A phenylalanine on a strand near the start of the chain is the lone aromatic residue in this site, surrounded by small, aliphatic and polar neighbours. It belongs to our target, a bacterial proteinase inhibitor I42 chagasin domain-containing protein, and the binder is a nanobody. Every structure and binding effect described here is computed rather than observed.

Target sequence: MLELNLQETNQIFLGERVTITLKEHGSVGIKSKAITNDESIISYVTSNFEYSNATIPMQPGGDGGHRTYVFKANKSGNTTITTQRIFRGRLEHEHNIDIIVTA

Starting nanobody: QVKLQESGGGLVQPGESLTLSCAVSVRDFSNYVLGWYRQAPGKQREMVASILTDGDTVYLDSVKGRFTVSRDNTKNTVKLQMNSLKPEDTAIYYCNAGIRIRNRIPNYWGQGTQVTVSS

This is the structural model for those sequences.
Amino acid sequence: MLELNLQETNQIFLGERVTITLKEHGSVGIKSKAITNDESIISYVTSNFEYSNATIPMQPGGDGGHRTYVFKANKSGNTTITTQRIFRGRLEHEHNIDIIVTA
Amino acid sequence: QVKLQESGGGLVQPGESLTLSCAVSVRDFSNYVLGWYRQAPGKQREMVASILTDGDTVYLDSVKGRFTVSRDNTKNTVKLQMNSLKPEDTAIYYCNAGIRIRNRIPNYWGQGTQVTVSS
């Protein structure tokens, strides 16, 4: 799957599945969101979390890692995906990823 | 040079089947997204079916369940099996090959093949 570039316009194929990987650290209160701004053009499929540490996270605060969001392009057009970094319930940072779906 | 050549068009009766084939002259065929588009007189060209590099497929809603796109990466061909043909499927069918290179998606088109379903 194509990992989207957060700094450039992304051109993707109709029907393609793409990913956005964002940092999370639950015990520290760091959460993420990735939100499509047009479900008809590109839709959310699923997300999965992976710890940065290869071992079982038995240590306090050792639960940091990344969430990978999967989206599917359903219709040609232009849209954005909004990423958010949320710290202890407060929106800390927001970024729009530009998407062009080509049929 | 990228060359696409369609074949398999013709005149059929409603409910009959046709298989379109497209030969694609490229070195890295497996890296291309292949598709079939059609254009009826006085209408805009529309995507009918597409097949991605991983084999995943996309279909126009009106052809789902009737049409099947497939690719053969050893013969550099893409095919469209068209079953249960209807008069509304009458159009020129075009093969398309697209590839993502850096931040661009160049696309290449064939000359088209006529499909006519009698009314």

Numbering runs sequentially along each chain, not by an antibody scheme. In the starting model, the phenylalanine, target F13, meets binder V33 from CDR1 and binder R100 and I105 from CDR3. Binder L52 and V58 in CDR2 lie against target G15 and L14, while framework Y37 hydrogen-bonds to the backbone of target A103. Each variant makes one substitution in the best design so far, the incumbent.

Would I99A, in CDR3, be worth keeping? Result: no, predicted binding declines sharply. Binder I99 only grazes target F13, yet with alanine the complex cannot be modelled reliably. So light a contact hardly explains the loss; perhaps isoleucine supports the loop's shape.

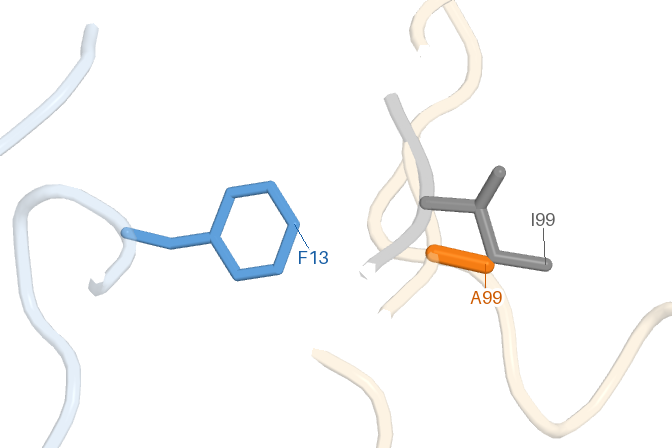
I99A beside target F13, with the old side chain gray, the new one orange and target residues blue. In every panel, a dashed line is a polar contact in that particular model; the text counts only contacts that most of the models share.

What does L52V, in CDR2, do to binding? Result: it is predicted to impair it severely. Binder L52 rests on target G15, and the valine variant finds no dependable binding position. Glycine has no side chain to offer, so its partner may need leucine's reach.

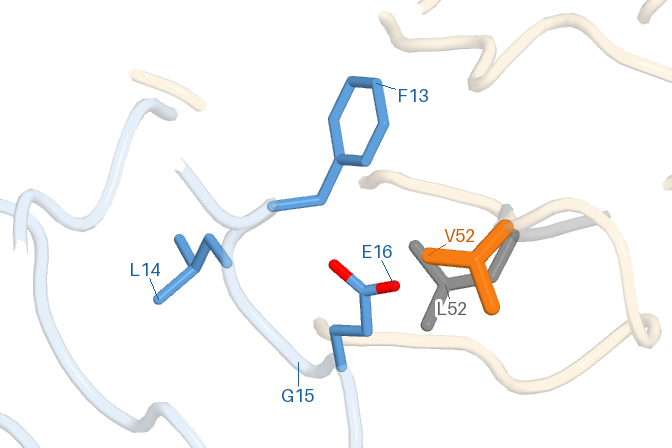
L52V laid onto the incumbent's pose, near target F13, L14, G15 and E16.

Is the nanobody a worse binder after N107Q, in CDR3? Result: no, it is predicted to bind better. Binder N107 has no consistent contact, whereas glutamine, one carbon longer, brushes target T102 and A103. That reach may help, though the contact is faint. This variant becomes the incumbent.

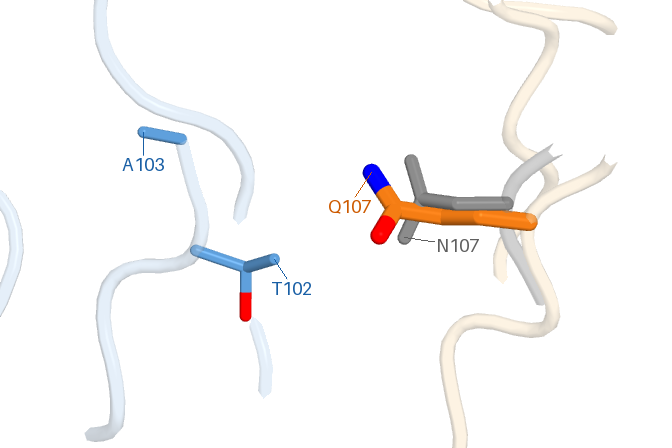
N107Q near target T102 and A103.

Is L52W predicted to strengthen or weaken binding? Result: to weaken it greatly. With tryptophan replacing the leucine against target G15, no trustworthy complex emerges. The large, rigid ring may not fit so close to the target's backbone.

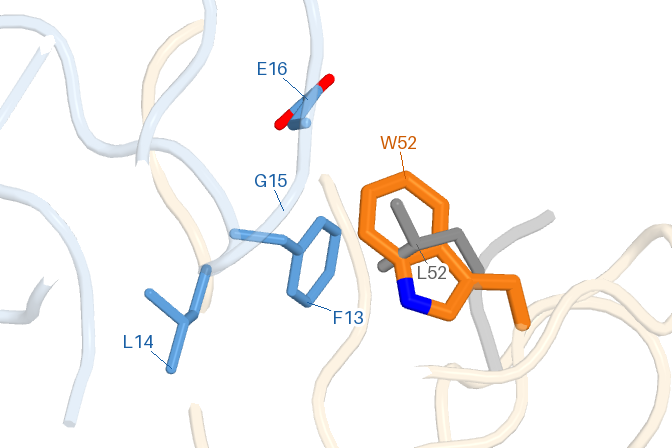
L52W near target F13, L14, G15 and E16.

Will the target be bound less tightly after I105K, in CDR3? Result: yes, far less tightly in the prediction. Binder I105 lies across target Q11, I12 and F13. Lysine still meets Q11 and F13, and hydrogen-bonds to target T102 and the backbones of I12 and T102. Other binder residues gain contacts too, but these apparently cannot make up for putting a charge where a branched hydrocarbon fits.

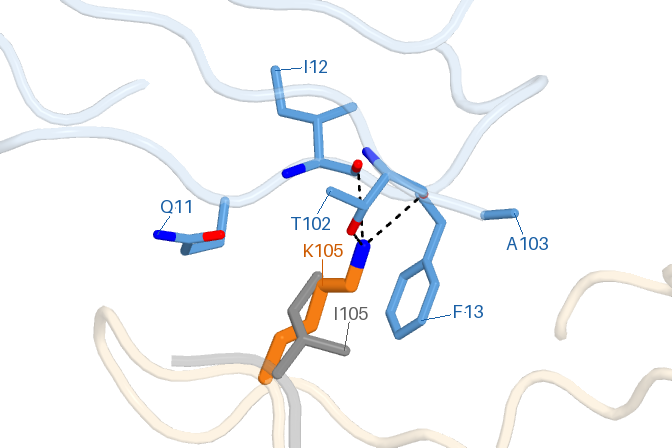
I105K among target Q11, I12, F13, T102 and A103.

Would adopting V58G, in CDR2, pay off? Result: no, modelled binding falls steeply. Binder V58 makes a hydrophobic contact with target L14, and the glycine variant has no convincing docked arrangement. Losing that contact and loosening the backbone could both contribute.

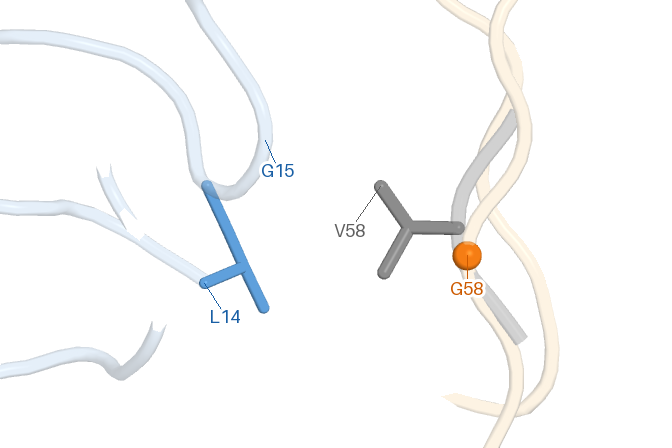
V58G near target L14 and G15.

How does I105D affect binding? Result: it is expected to impair it badly. Isoleucine covers target Q11, I12 and F13, while aspartate leaves the binder's placement uncertain. Both charges now fare poorly here, which suggests a preference for a nonpolar side chain.

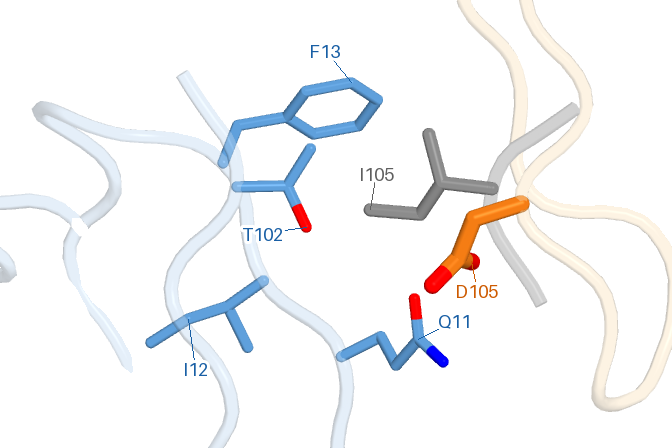
I105D laid onto the incumbent's pose, near target Q11, I12, F13 and T102.

Does R100S, in CDR3, make a worse binder than the incumbent? Result: yes, much worse by prediction. Binder R100 leans on target L2 and F13 and forms a salt bridge with target E16. Serine, short and neutral, only skims them. Binder Q107 picks up target F13, evidently a poor exchange.

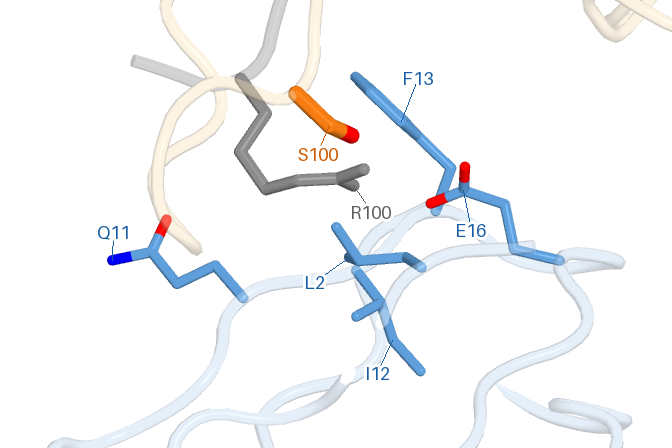
R100S with target L2, Q11, I12, F13 and E16.

Should we expect L52P to strengthen or weaken binding? Result: to weaken it drastically. Leucine's contact with target G15 gives way to a complex too uncertain to interpret. Proline is shorter and constrains the backbone, and either could disturb the fit of CDR2.

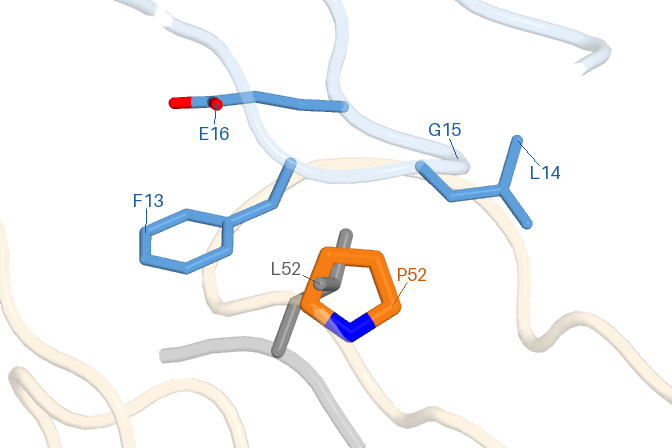
L52P near target F13, L14, G15 and E16.

Is the target held less tightly after L52H? Result: yes, predicted binding is far weaker. Histidine sits against target E16 instead of G15, and binder I105 gains a backbone hydrogen bond to target Q11. The polar ring seems a poor replacement for leucine's fit over the glycine.

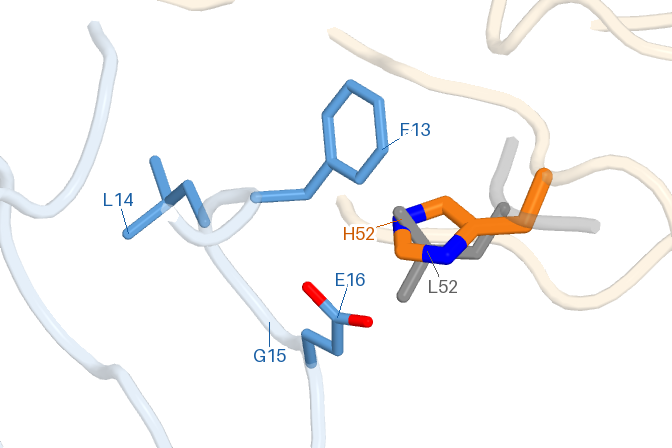
L52H near target F13, L14, G15 and E16.

Would I99Y be worth adopting? Result: no, predicted binding declines. Tyrosine touches target F13 as lightly as isoleucine does, and the backbone bond from binder I105 to target Q11 appears again. These contacts don't explain the decline, though isoleucine now outperforms both a smaller and a larger residue.

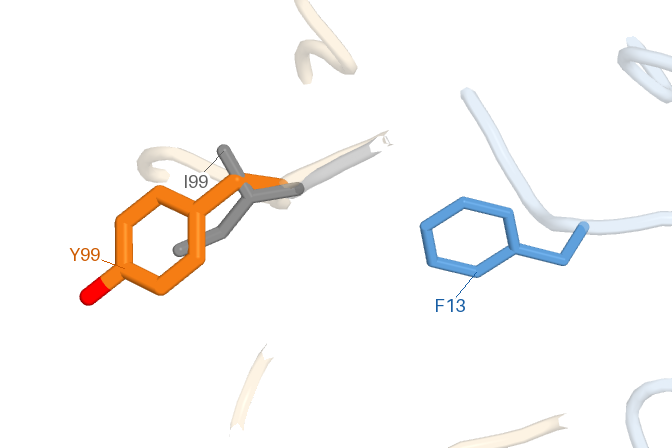
I99Y beside target F13.

What does P106I, in CDR3, do to binding? Result: it is predicted to enhance it. Neither residue makes lasting contact with the target, but neighbouring binder I105 gains the backbone hydrogen bond to target Q11, while binder R100 loses its contact with target F13. Removing proline may let the loop settle better; the bond alone is no guarantee, since weaker variants also form it. The new incumbent carries N107Q and P106I.

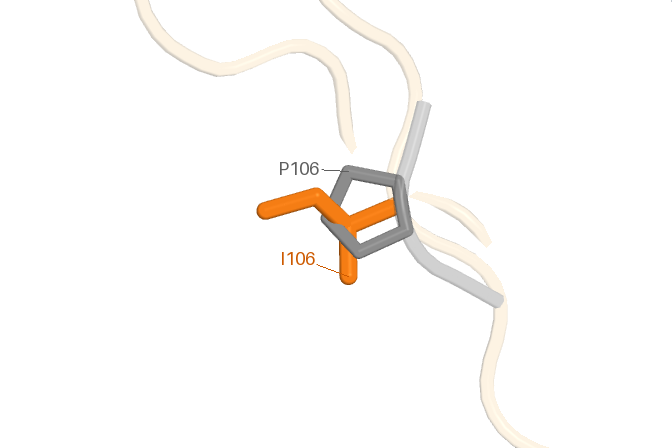
P106I, with no target residue close enough to be drawn.

Is the nanobody a worse binder after N103H, in CDR3? Result: no, it is predicted to bind about the same. Binder N103, which hydrogen-bonds to target E8 in the starting design, now only brushes target N5 and E8 through Q11. Histidine presses against N5 and E8 and makes a backbone-to-backbone hydrogen bond with Q11, which binder R104 also contacts. The extra contacts bring no clear benefit, so the incumbent stays.

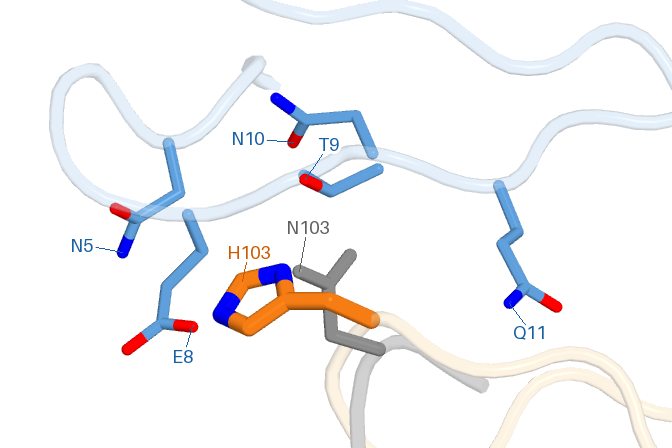
N103H near target N5, E8, T9, N10 and Q11.

Is V33G, in CDR1, predicted to strengthen or weaken binding? Result: to weaken it. Binder V33 nestles against target F13, which glycine scarcely reaches. Binder L52 gains contact with target F13 and E16, and binder N103 bonds to the backbone of target Q11, but the aromatic ring probably still misses its hydrophobic partner.

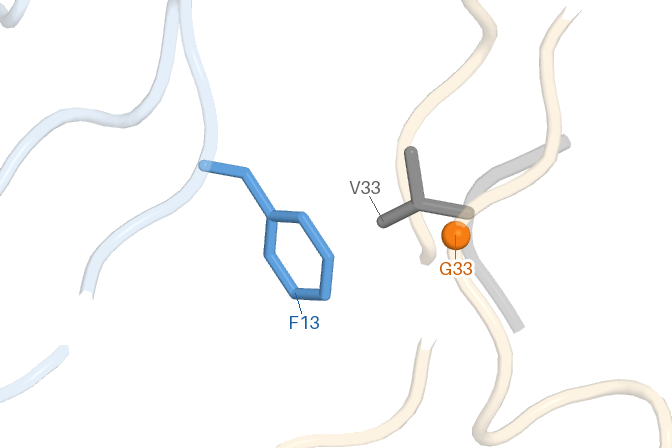
V33G beside target F13.

Will the target be bound less tightly if L52V is made in the current incumbent? Result: yes, less tightly in the model. This time valine does reach target G15, but binder I105 loses its backbone bond to target Q11. The penalty is milder than before, yet leucine still appears the better fit.

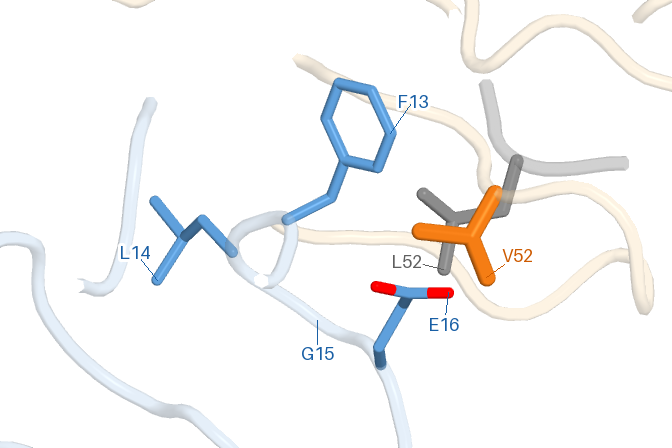
L52V near target F13, L14, G15 and E16.

Would R100S be worth keeping alongside P106I? Result: no, computed binding declines. Arginine's contact with target L2 and its salt bridge with target E16 vanish, leaving serine just brushing target F13. New contacts from binder M47 to target A103 and binder N103 to target N10 and Q11 apparently fall short of compensating.

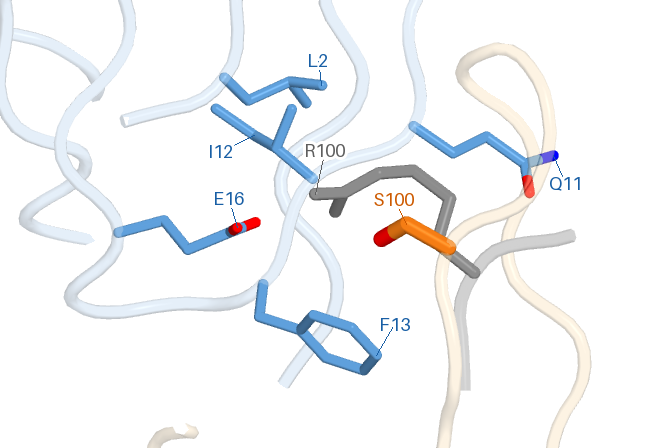
R100S with target L2, Q11, I12, F13 and E16.

What effect does I105M have? Result: it is predicted to impair binding. Methionine still covers target Q11, I12 and F13, but lacks isoleucine's contact with target T102 and its backbone bond to Q11. Being nonpolar seems insufficient here; the compact, branched shape probably matters too.

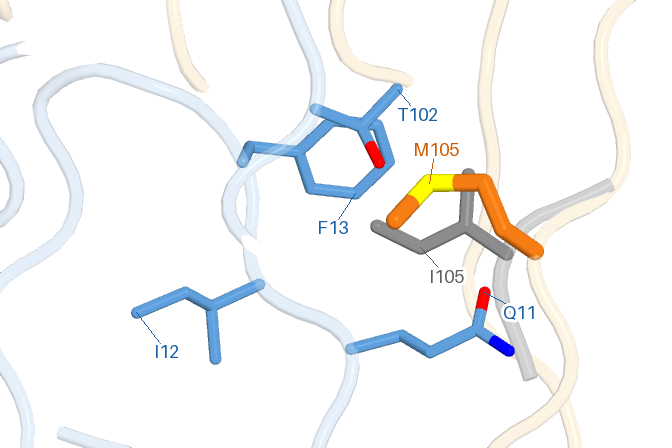
I105M among target Q11, I12, F13 and T102.

Does N103F make a worse binder than the incumbent? Result: no, predicted binding is about the same. Where asparagine only skims the surface, phenylalanine reproduces histidine's contacts with target N5, E8 and the Q11 backbone, and binder R104 again meets Q11. This position seems indifferent to either ring, and the incumbent stays.

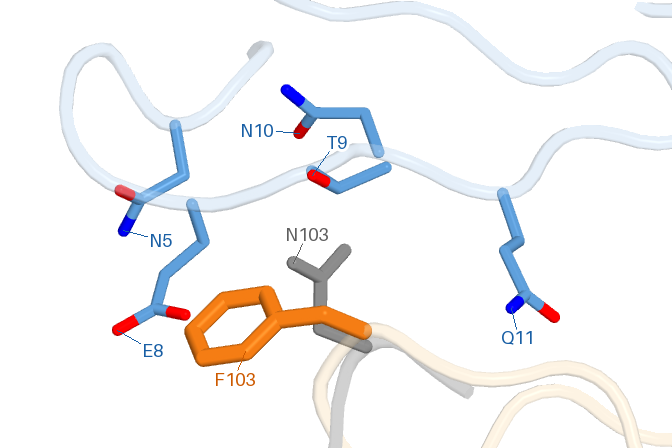
N103F near target N5, E8, T9, N10 and Q11.

Is R100P expected to strengthen or weaken binding? Result: to weaken it greatly. Proline keeps the contact with target L2 but loses the salt bridge to target E16, while binder M47 and N103 gain contacts. Every replacement tried for this arginine gives up the charge pair, making that a likely cause, though proline may also distort the loop.

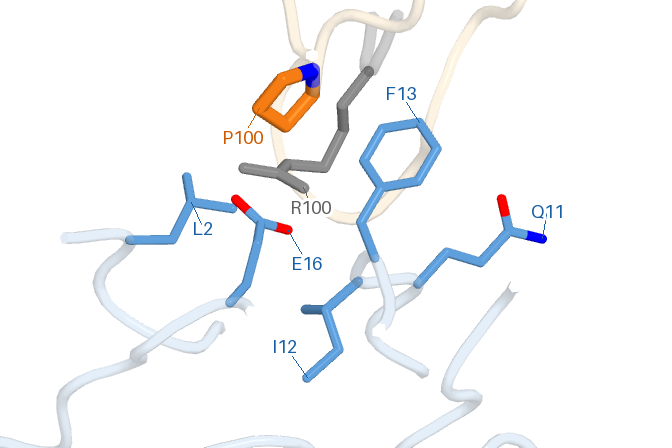
R100P with target L2, Q11, I12, F13 and E16.

The best design overall carries P106I and N107Q. Its interface is modelled with confidence, and it is predicted to bind far better than the starting nanobody.

Final nanobody: QVKLQESGGGLVQPGESLTLSCAVSVRDFSNYVLGWYRQAPGKQREMVASILTDGDTVYLDSVKGRFTVSRDNTKNTVKLQMNSLKPEDTAIYYCNAGIRIRNRIIQYWGQGTQVTVSS

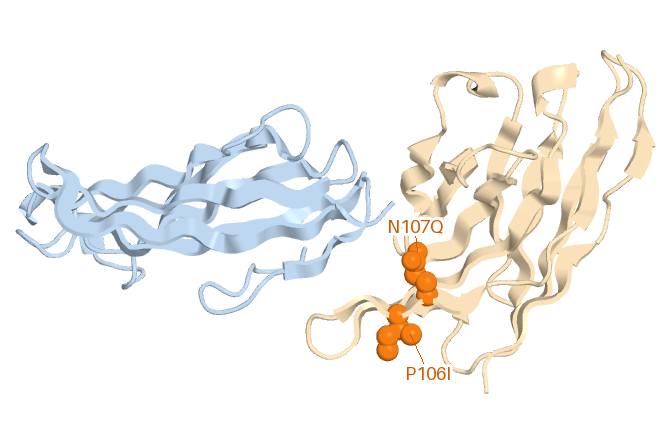
The final complex, with the target pale blue, the binder pale orange and the side chains at P106I and N107Q as orange spheres.

What does this target want? The predictions favor well-fitted aliphatic side chains along target Q11 through G15: binder V33 against F13, L52 over G15, V58 against L14, and I105 across Q11, I12 and F13, also reaching T102. They favor the long, positive R100 for pairing with target E16, and isoleucine at binder 99 despite its light contact. Binder Y37 holds target A103 in both the starting and final models, though it is never varied.

The predicted gains come from beside these anchors, with isoleucine replacing proline at binder 106 and glutamine at 107, while binder 103 accepts asparagine, histidine or phenylalanine about equally. The predictions argue against glycine at binder 33 or 58, shorter or ring-bearing residues at 52, a charge or methionine at 105, and giving up the salt bridge at 100. Extra contacts elsewhere never make up for disturbing one of these anchors in the variants modelled.